Designing a nanobody against a Streptomyces PASTA domain

How does a binder hold a surface that is part grease and part polar backbone? This site, on a PASTA domain-containing protein from Streptomyces, sets a helix bearing phenylalanine, leucine and lysine beside a stretch of loop. Covering the nonpolar side chains releases water, but any polar group buried along with them needs a new hydrogen-bonding partner.

The target sequence was: MLNGSKFKISFAGLDLDFAQRLLLKSRLELGTVSKEDCGKDGKPGSVIAVDPHSPKTVSIGDTINLTLCAG

The starting nanobody, numbered sequentially rather than by antibody convention, was: QVQLQESGGGSVQPGGSLTLSCAASGYTDSIFTMGWFRQAPGKENEGVAAILSIIDYTTYADSVKGRFTISRDNAKDTVYLRMNSLKPEDTAIYYCASSSVITPTFEDFDYWGQGTQVTVSS

Predicted complex (target, then binder):
């Protein structure tokens, strides 16, 4: 049974595989995955944006969109 | 709202071991990450180890990997820091901290204990 608890997430800097594991274990759903330029200092494939993310709250079952570093 | 109480600090010789404990009380349903930080005299506060309560994911500072182990008691709102092979540079005040943010980093910790002293000297 979902208890309706609200919490916050912060996954920036993670690779996609790890971010997906955290979403699963946090009982959240993966939404869109997009790519954006992140400059020459960025690590391709890493998560550079999470929506929603801290300080916004989420609940079990919410959909989380990720933006990855394209390189 | 959340209270954190550290224990287990003390003095040991180099190569010795200590285990720190941190008991959480209050509104503990909001705790998703617990961790340990330390601050040596004249230095910045630094993250040491953290554990995410909803998964068995742990993270460590490079300076303590292989020597320190964070763990938690599932039956209690308690986390432990087992410190082995202690060095003089591990001397610091150790703080327990908790977060309502699910994150594998040392960012966004909300509540802090009062600290417990660990001293490693000959």
């Amino acid at each position: 049974m979902l208890n309706g608890s609200k919490f916050k997430i912060s996954f920036a800097g993670l690779d996609l595989d790890f971010a997906q594991r955290l979403l699963l274990k946090s009982r959240l759903e993966l939404g869109t995955v997009s790519k954006e330029d992140c400059g020459k200092d960025g690590k391709p494939g890493s998560v550079i944006a999470v929506d929603p993310h801290s300080p916004k709250t989420v609940s079990i079952g919410d959909t989380i969109n990720l933006t990855l570093c394209a390189g | 709202q959340v209270q954190l109480q550290e224990s287990g600090g003390g003095s040991v010789q180099p190569g010795g071991s200590l285990t720190l404990s941190c008991a959480a009380s209050g509104y503990t349903d909001s705790i998703f990450t617990m961790g340990w930080f330390r601050q040596a005299p004249g230095k910045e506060n630094e993250g040491v180890a953290a554990i995410l309560s909803i998964i068995d994911y742990t993270t460590y500072a490079d300076s303590v990997k292989g020597r320190f182990t964070i763990s938690r008691d599932n039956a209690k709102d308690t986390v432990y820091l087992r410190m082995n092979s202690l060095k003089p540079e591990d001397t610091a005040i150790y703080y327990c901290a908790s977060s309502s943010v699910i994150t594998p980093t040392f960012e966004d910790f909300d509540y802090w204990g009062q600290g417990t002293q660990v001293t490693v000297s000959s």

All structures and binding effects here were computed, not measured.

At the start, the binder's CDR3 ran along target residues F7 to F11, CDR2 rested on the helix, and F32 of CDR1 met target F7. Each round modified the best design so far.

Round 1 tried V101→E + P104→V in CDR3. The valine had rested against target K8, I9, S10 and S54, and the proline against L14, F18 and L22. The variant was predicted to bind far less strongly than the starting design. No reliable complex emerged. Burying a charge or losing proline's rigidity could have been responsible.

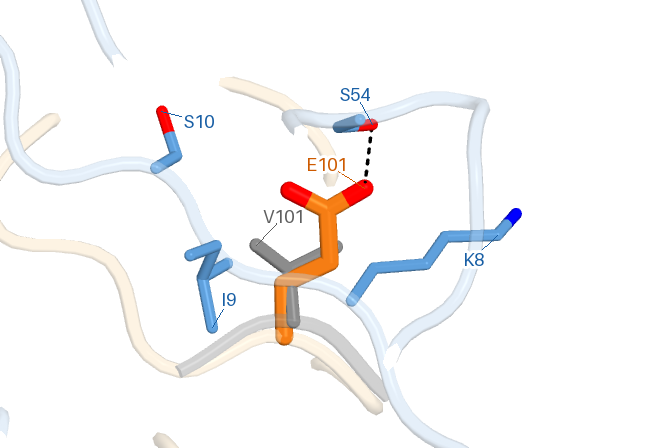
V101→E beside target K8, I9, S10 and S54, with the old side chain gray, the new one orange and target residues blue. The close-ups each come from a single predicted structure, whose polar contacts are dashed; the description keeps to bonds found in a majority of the models.

Round 2 made Y57→N in CDR2, where the tyrosine had leaned on target F18. This was predicted to be highly detrimental to binding. The binder could not be placed with confidence, perhaps because a small amide could not replace an aromatic ring against phenylalanine.

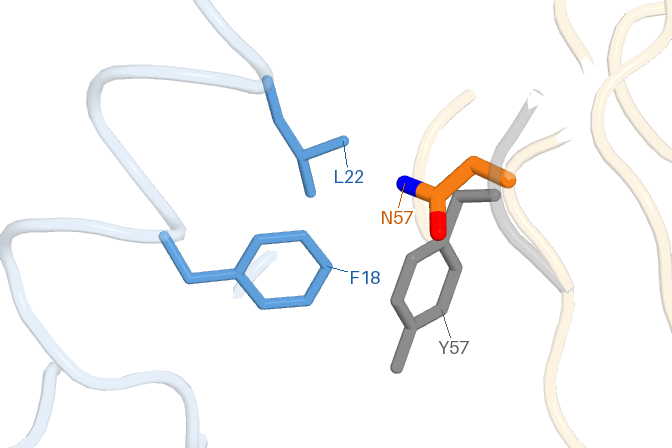
Y57→N, laid onto the earlier design's pose, with target F18 and L22.

Round 3 tested I102→Q in CDR3. The isoleucine had contacted target F7 and F11 while its backbone hydrogen-bonded to those of K8 and S10. The variant was expected to bind far less avidly. Its placement was uncertain; a polar amide probably suited the two phenylalanines poorly.

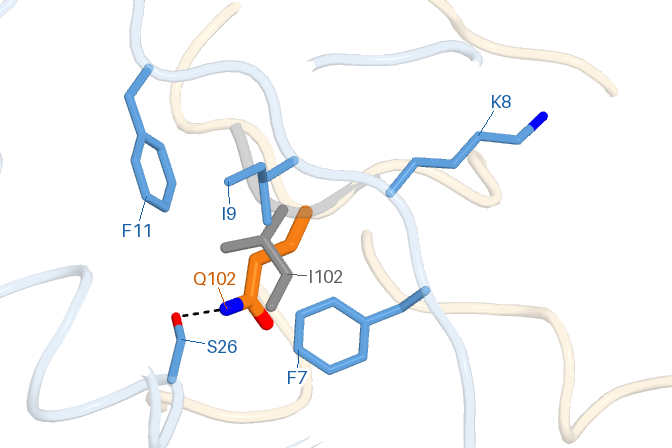
I102→Q among target F7, K8, I9, F11 and S26.

Round 4 combined S30→Q + E107→R, in CDR1 and CDR3, where neither old residue had kept hold of the target. The pair increased predicted affinity and was carried forward. Q30 grazed target N3 and K6, R107 hydrogen-bonded to the backbone of target A12, and binder D108 gained a hydrogen bond to target S10. These polar links plausibly helped, though neither change was tested alone.

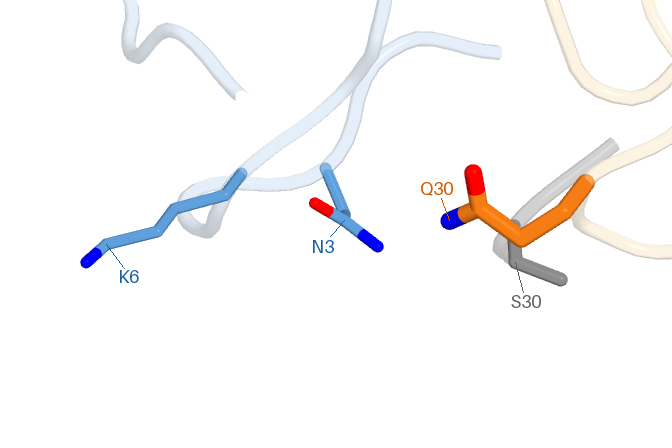
S30→Q near target N3 and K6.

Round 5 made D108→E, lengthening the CDR3 side chain that had hydrogen-bonded to target S10. Computed affinity improved, and the change was kept. E108 lay against target S10 and hydrogen-bonded to S54, presumably using the reach of its extra methylene.

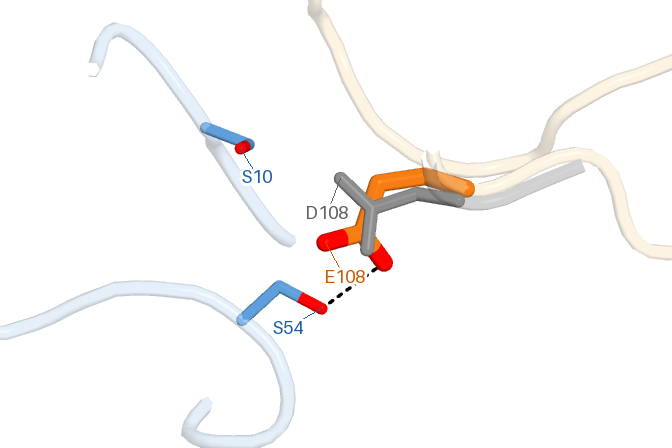
D108→E with target S10 and S54.

Round 6 tried Q30→S + V101→I. The glutamine had brushed target S5, K6 and F7, and the valine had contacted K8, I9, S10 and S54. The pair severely compromised predicted affinity. S30 made no lasting contact, I101 lost target S10, and binder E108 traded packing against that serine for a hydrogen bond. Either change could have contributed.

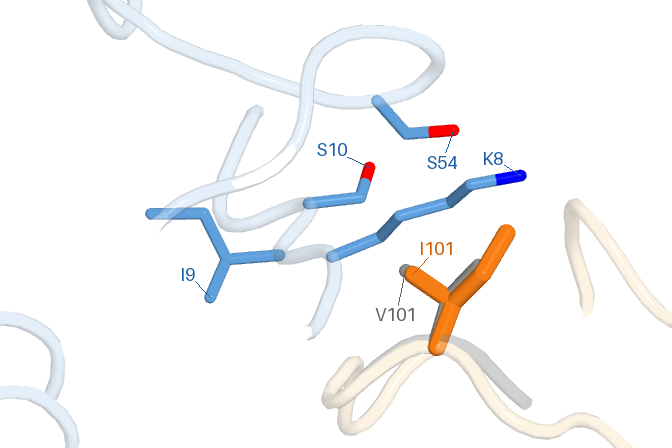
V101→I with target K8, I9, S10 and S54.

Round 7 introduced L52→K in CDR2, where the leucine had only just reached target L22. The variant was modelled as binding far less strongly than the best design so far. No dependable arrangement was found, possibly because a charge was costly beside the helix's nonpolar face.

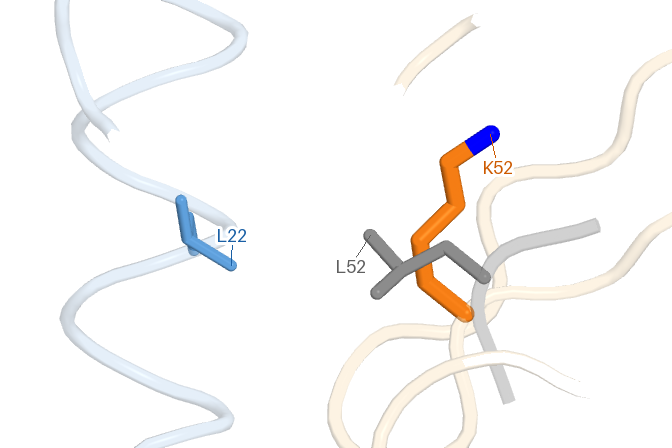
L52→K beside target L22.

Round 8 tested T103→D in CDR3. The threonine had sat against target S10 and hydrogen-bonded to its backbone. The change was predicted to be very harmful to binding. D103 still touched and hydrogen-bonded to that serine, but the backbone bond was gone, as was binder E108's packing there. A likely reason was that aspartate lacks threonine's hydroxyl donor.

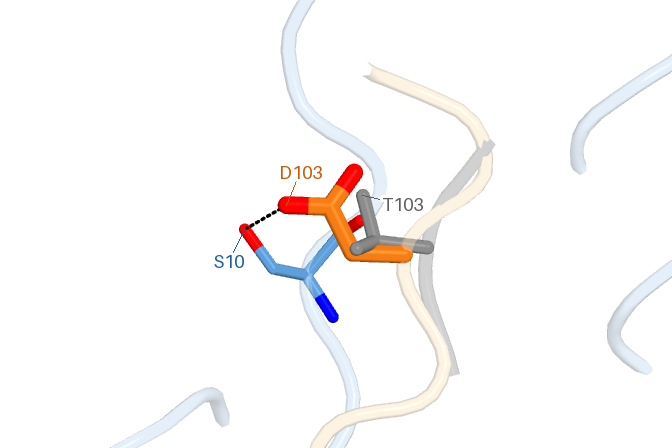
T103→D at target S10.

Round 9 paired I55→V + S100→H. The CDR2 isoleucine had spanned target F18, L22 and K25, while the CDR3 serine had skimmed K8. This binder was expected to hold the target far less avidly. V55 no longer reached target F18, H100 still only skimmed K8, and binder E108 lost its packing against target S10. Thinner coverage of the helix may have mattered.

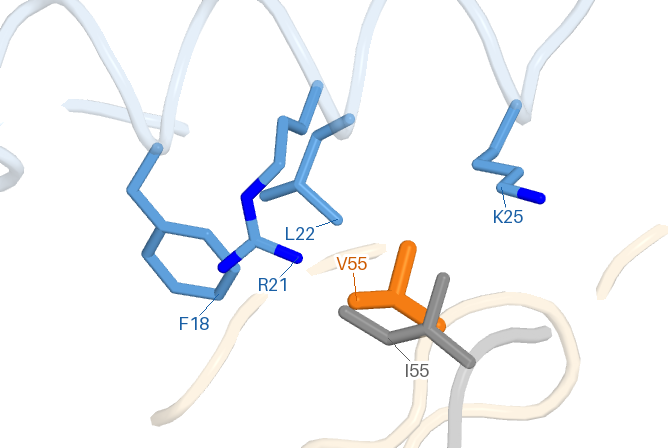
I55→V with target F18, R21, L22 and K25.

Round 10 tried F32→Y + I55→V. The phenylalanine had rested on target L2 and F7, the isoleucine on F18, L22 and K25. Predicted affinity decreased sharply. Y32 kept both partners, but V55 again lost target F18, and binder E108 its packing against target S10. Suspicion fell on the shared, shorter valine, although it was never tested alone.

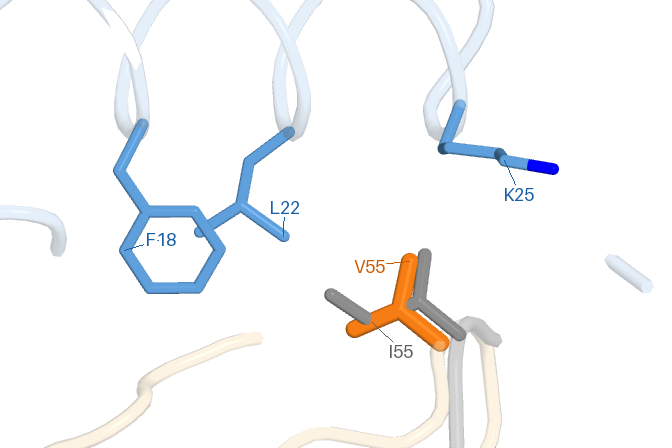
I55→V against target F18, L22 and K25.

Round 11 made T103→V, replacing the threonine that touched target S10 and bonded to its backbone. Computed affinity weakened greatly. Valine kept the packing but lost the hydrogen bond, while binder E108 switched from packing to hydrogen bonding with that serine. Since valine has nearly threonine's shape, this pointed to the hydroxyl, as the aspartate had.

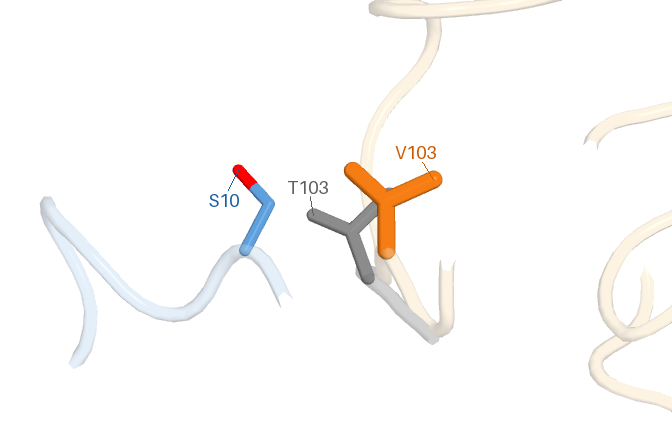
T103→V at target S10.

Round 12 tested F32→H, at the ring lying on target L2 and F7. The change badly compromised predicted affinity. H32 merely brushed target M1, K6 and F7. Binder I55 also lost target F18 and L22, and binder I102 lost target F11, suggesting that a smaller, more polar ring loosened the wider interface.

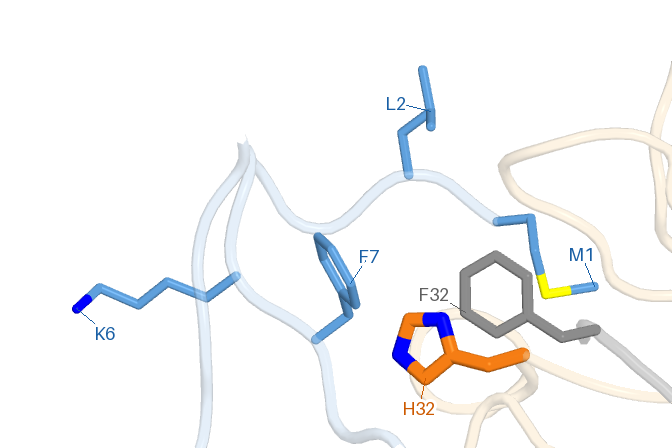
F32→H with target M1, L2, K6 and F7.

Round 13 combined Q30→N + I55→K. The glutamine had lightly touched target S5, K6 and F7, and the isoleucine had covered F18, L22 and K25. The variant was predicted to bind far less strongly. It gave no trustworthy complex. Lysine may have been unwelcome among nonpolar residues and near target K25, but the two changes could not be separated.

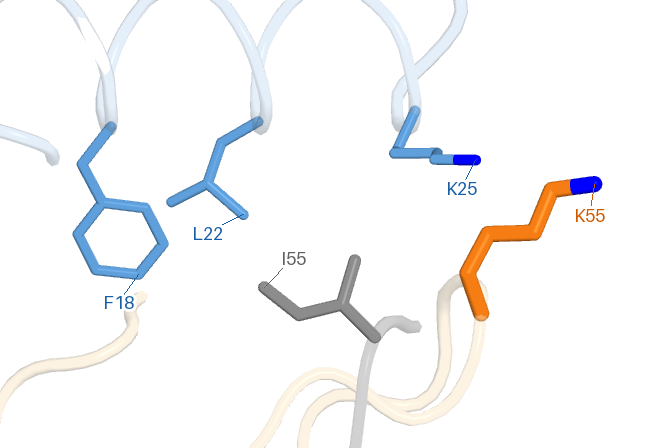
I55→K with target F18, L22 and K25.

Round 14 made V101→I alone, where valine had met target K8, I9, S10 and S54. This was predicted to be detrimental, though less so than the pair in round 6. I101 retained all those partners, while binder E108 again swapped packing against target S10 for a hydrogen bond. The contacts offered no clear explanation, though the extra carbon may have crowded the site.

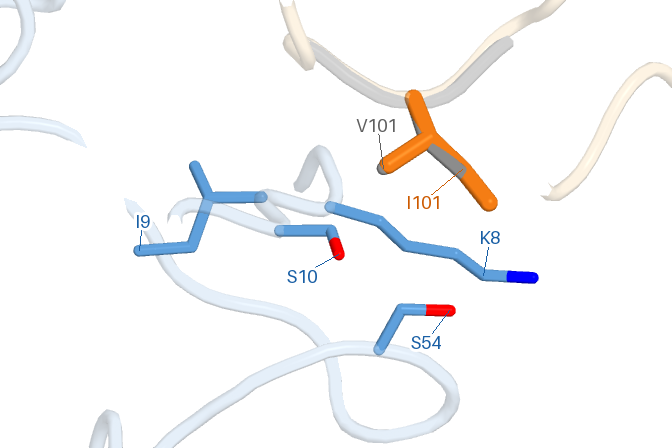
V101→I among target K8, I9, S10 and S54.

Round 15 tried I102→S, at the residue that contacted target F7 and F11 and paired with the backbone of K8 and S10. The variant was expected to bind far less avidly. As with glutamine, no convincing placement emerged. Both replacements could in principle make the backbone bonds, so the nonpolar side chain was probably what they lacked.

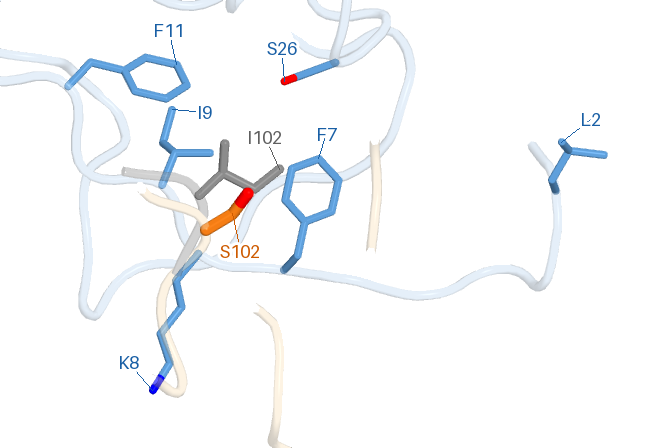
I102→S among target L2, F7, K8, I9, F11 and S26.

Round 16 introduced T105→G in CDR3, where the threonine had grazed target A12. Predicted affinity increased, and the change was kept. G105 made no persistent contact, binder P104 lost target L22, and binder E108 lost its contacts with target S10 and S54. The contacts did not explain the gain; glycine may have let the loop adopt a less strained shape.

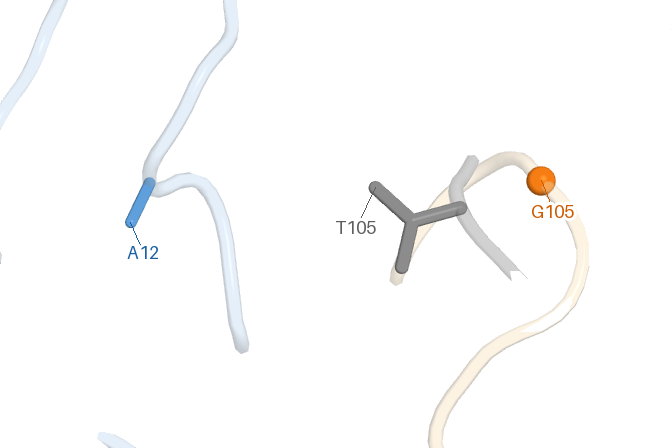
T105→G near target A12.

The best design overall carried S30→Q + T105→G + E107→R + D108→E. It was predicted to bind far better than the start, with a confidently modelled interface.

Its sequence was: QVQLQESGGGSVQPGGSLTLSCAASGYTDQIFTMGWFRQAPGKENEGVAAILSIIDYTTYADSVKGRFTISRDNAKDTVYLRMNSLKPEDTAIYYCASSSVITPGFREFDYWGQGTQVTVSS

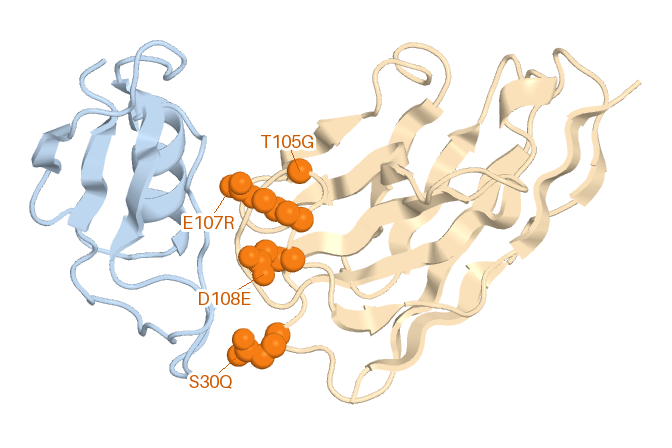
The final complex, with the target pale blue, the binder pale orange and side chains that differ from the start as orange spheres.

What, then, did this target want? The predictions favored a CDR3 paired backbone to backbone with the target loop, with a compact valine at binder position 101, a nonpolar isoleucine at 102 against target F7 and F11, and a threonine hydroxyl at 103 for the backbone of target S10. Binder P104 covered target L14 and F18. Around that core they favored phenylalanine at 32 against target L2 and F7, and leucine at 52, isoleucine at 55 and an aromatic ring at 57 facing the helix.

Polar or charged replacements at these nonpolar contacts, extra bulk at 101 and loss of the hydroxyl at 103 were the things to avoid. The predicted gains came at the margins: glutamine at 30 together with an arginine at 107 that reached the target's backbone, glutamate at 108, although its contacts did not persist, and glycine at 105.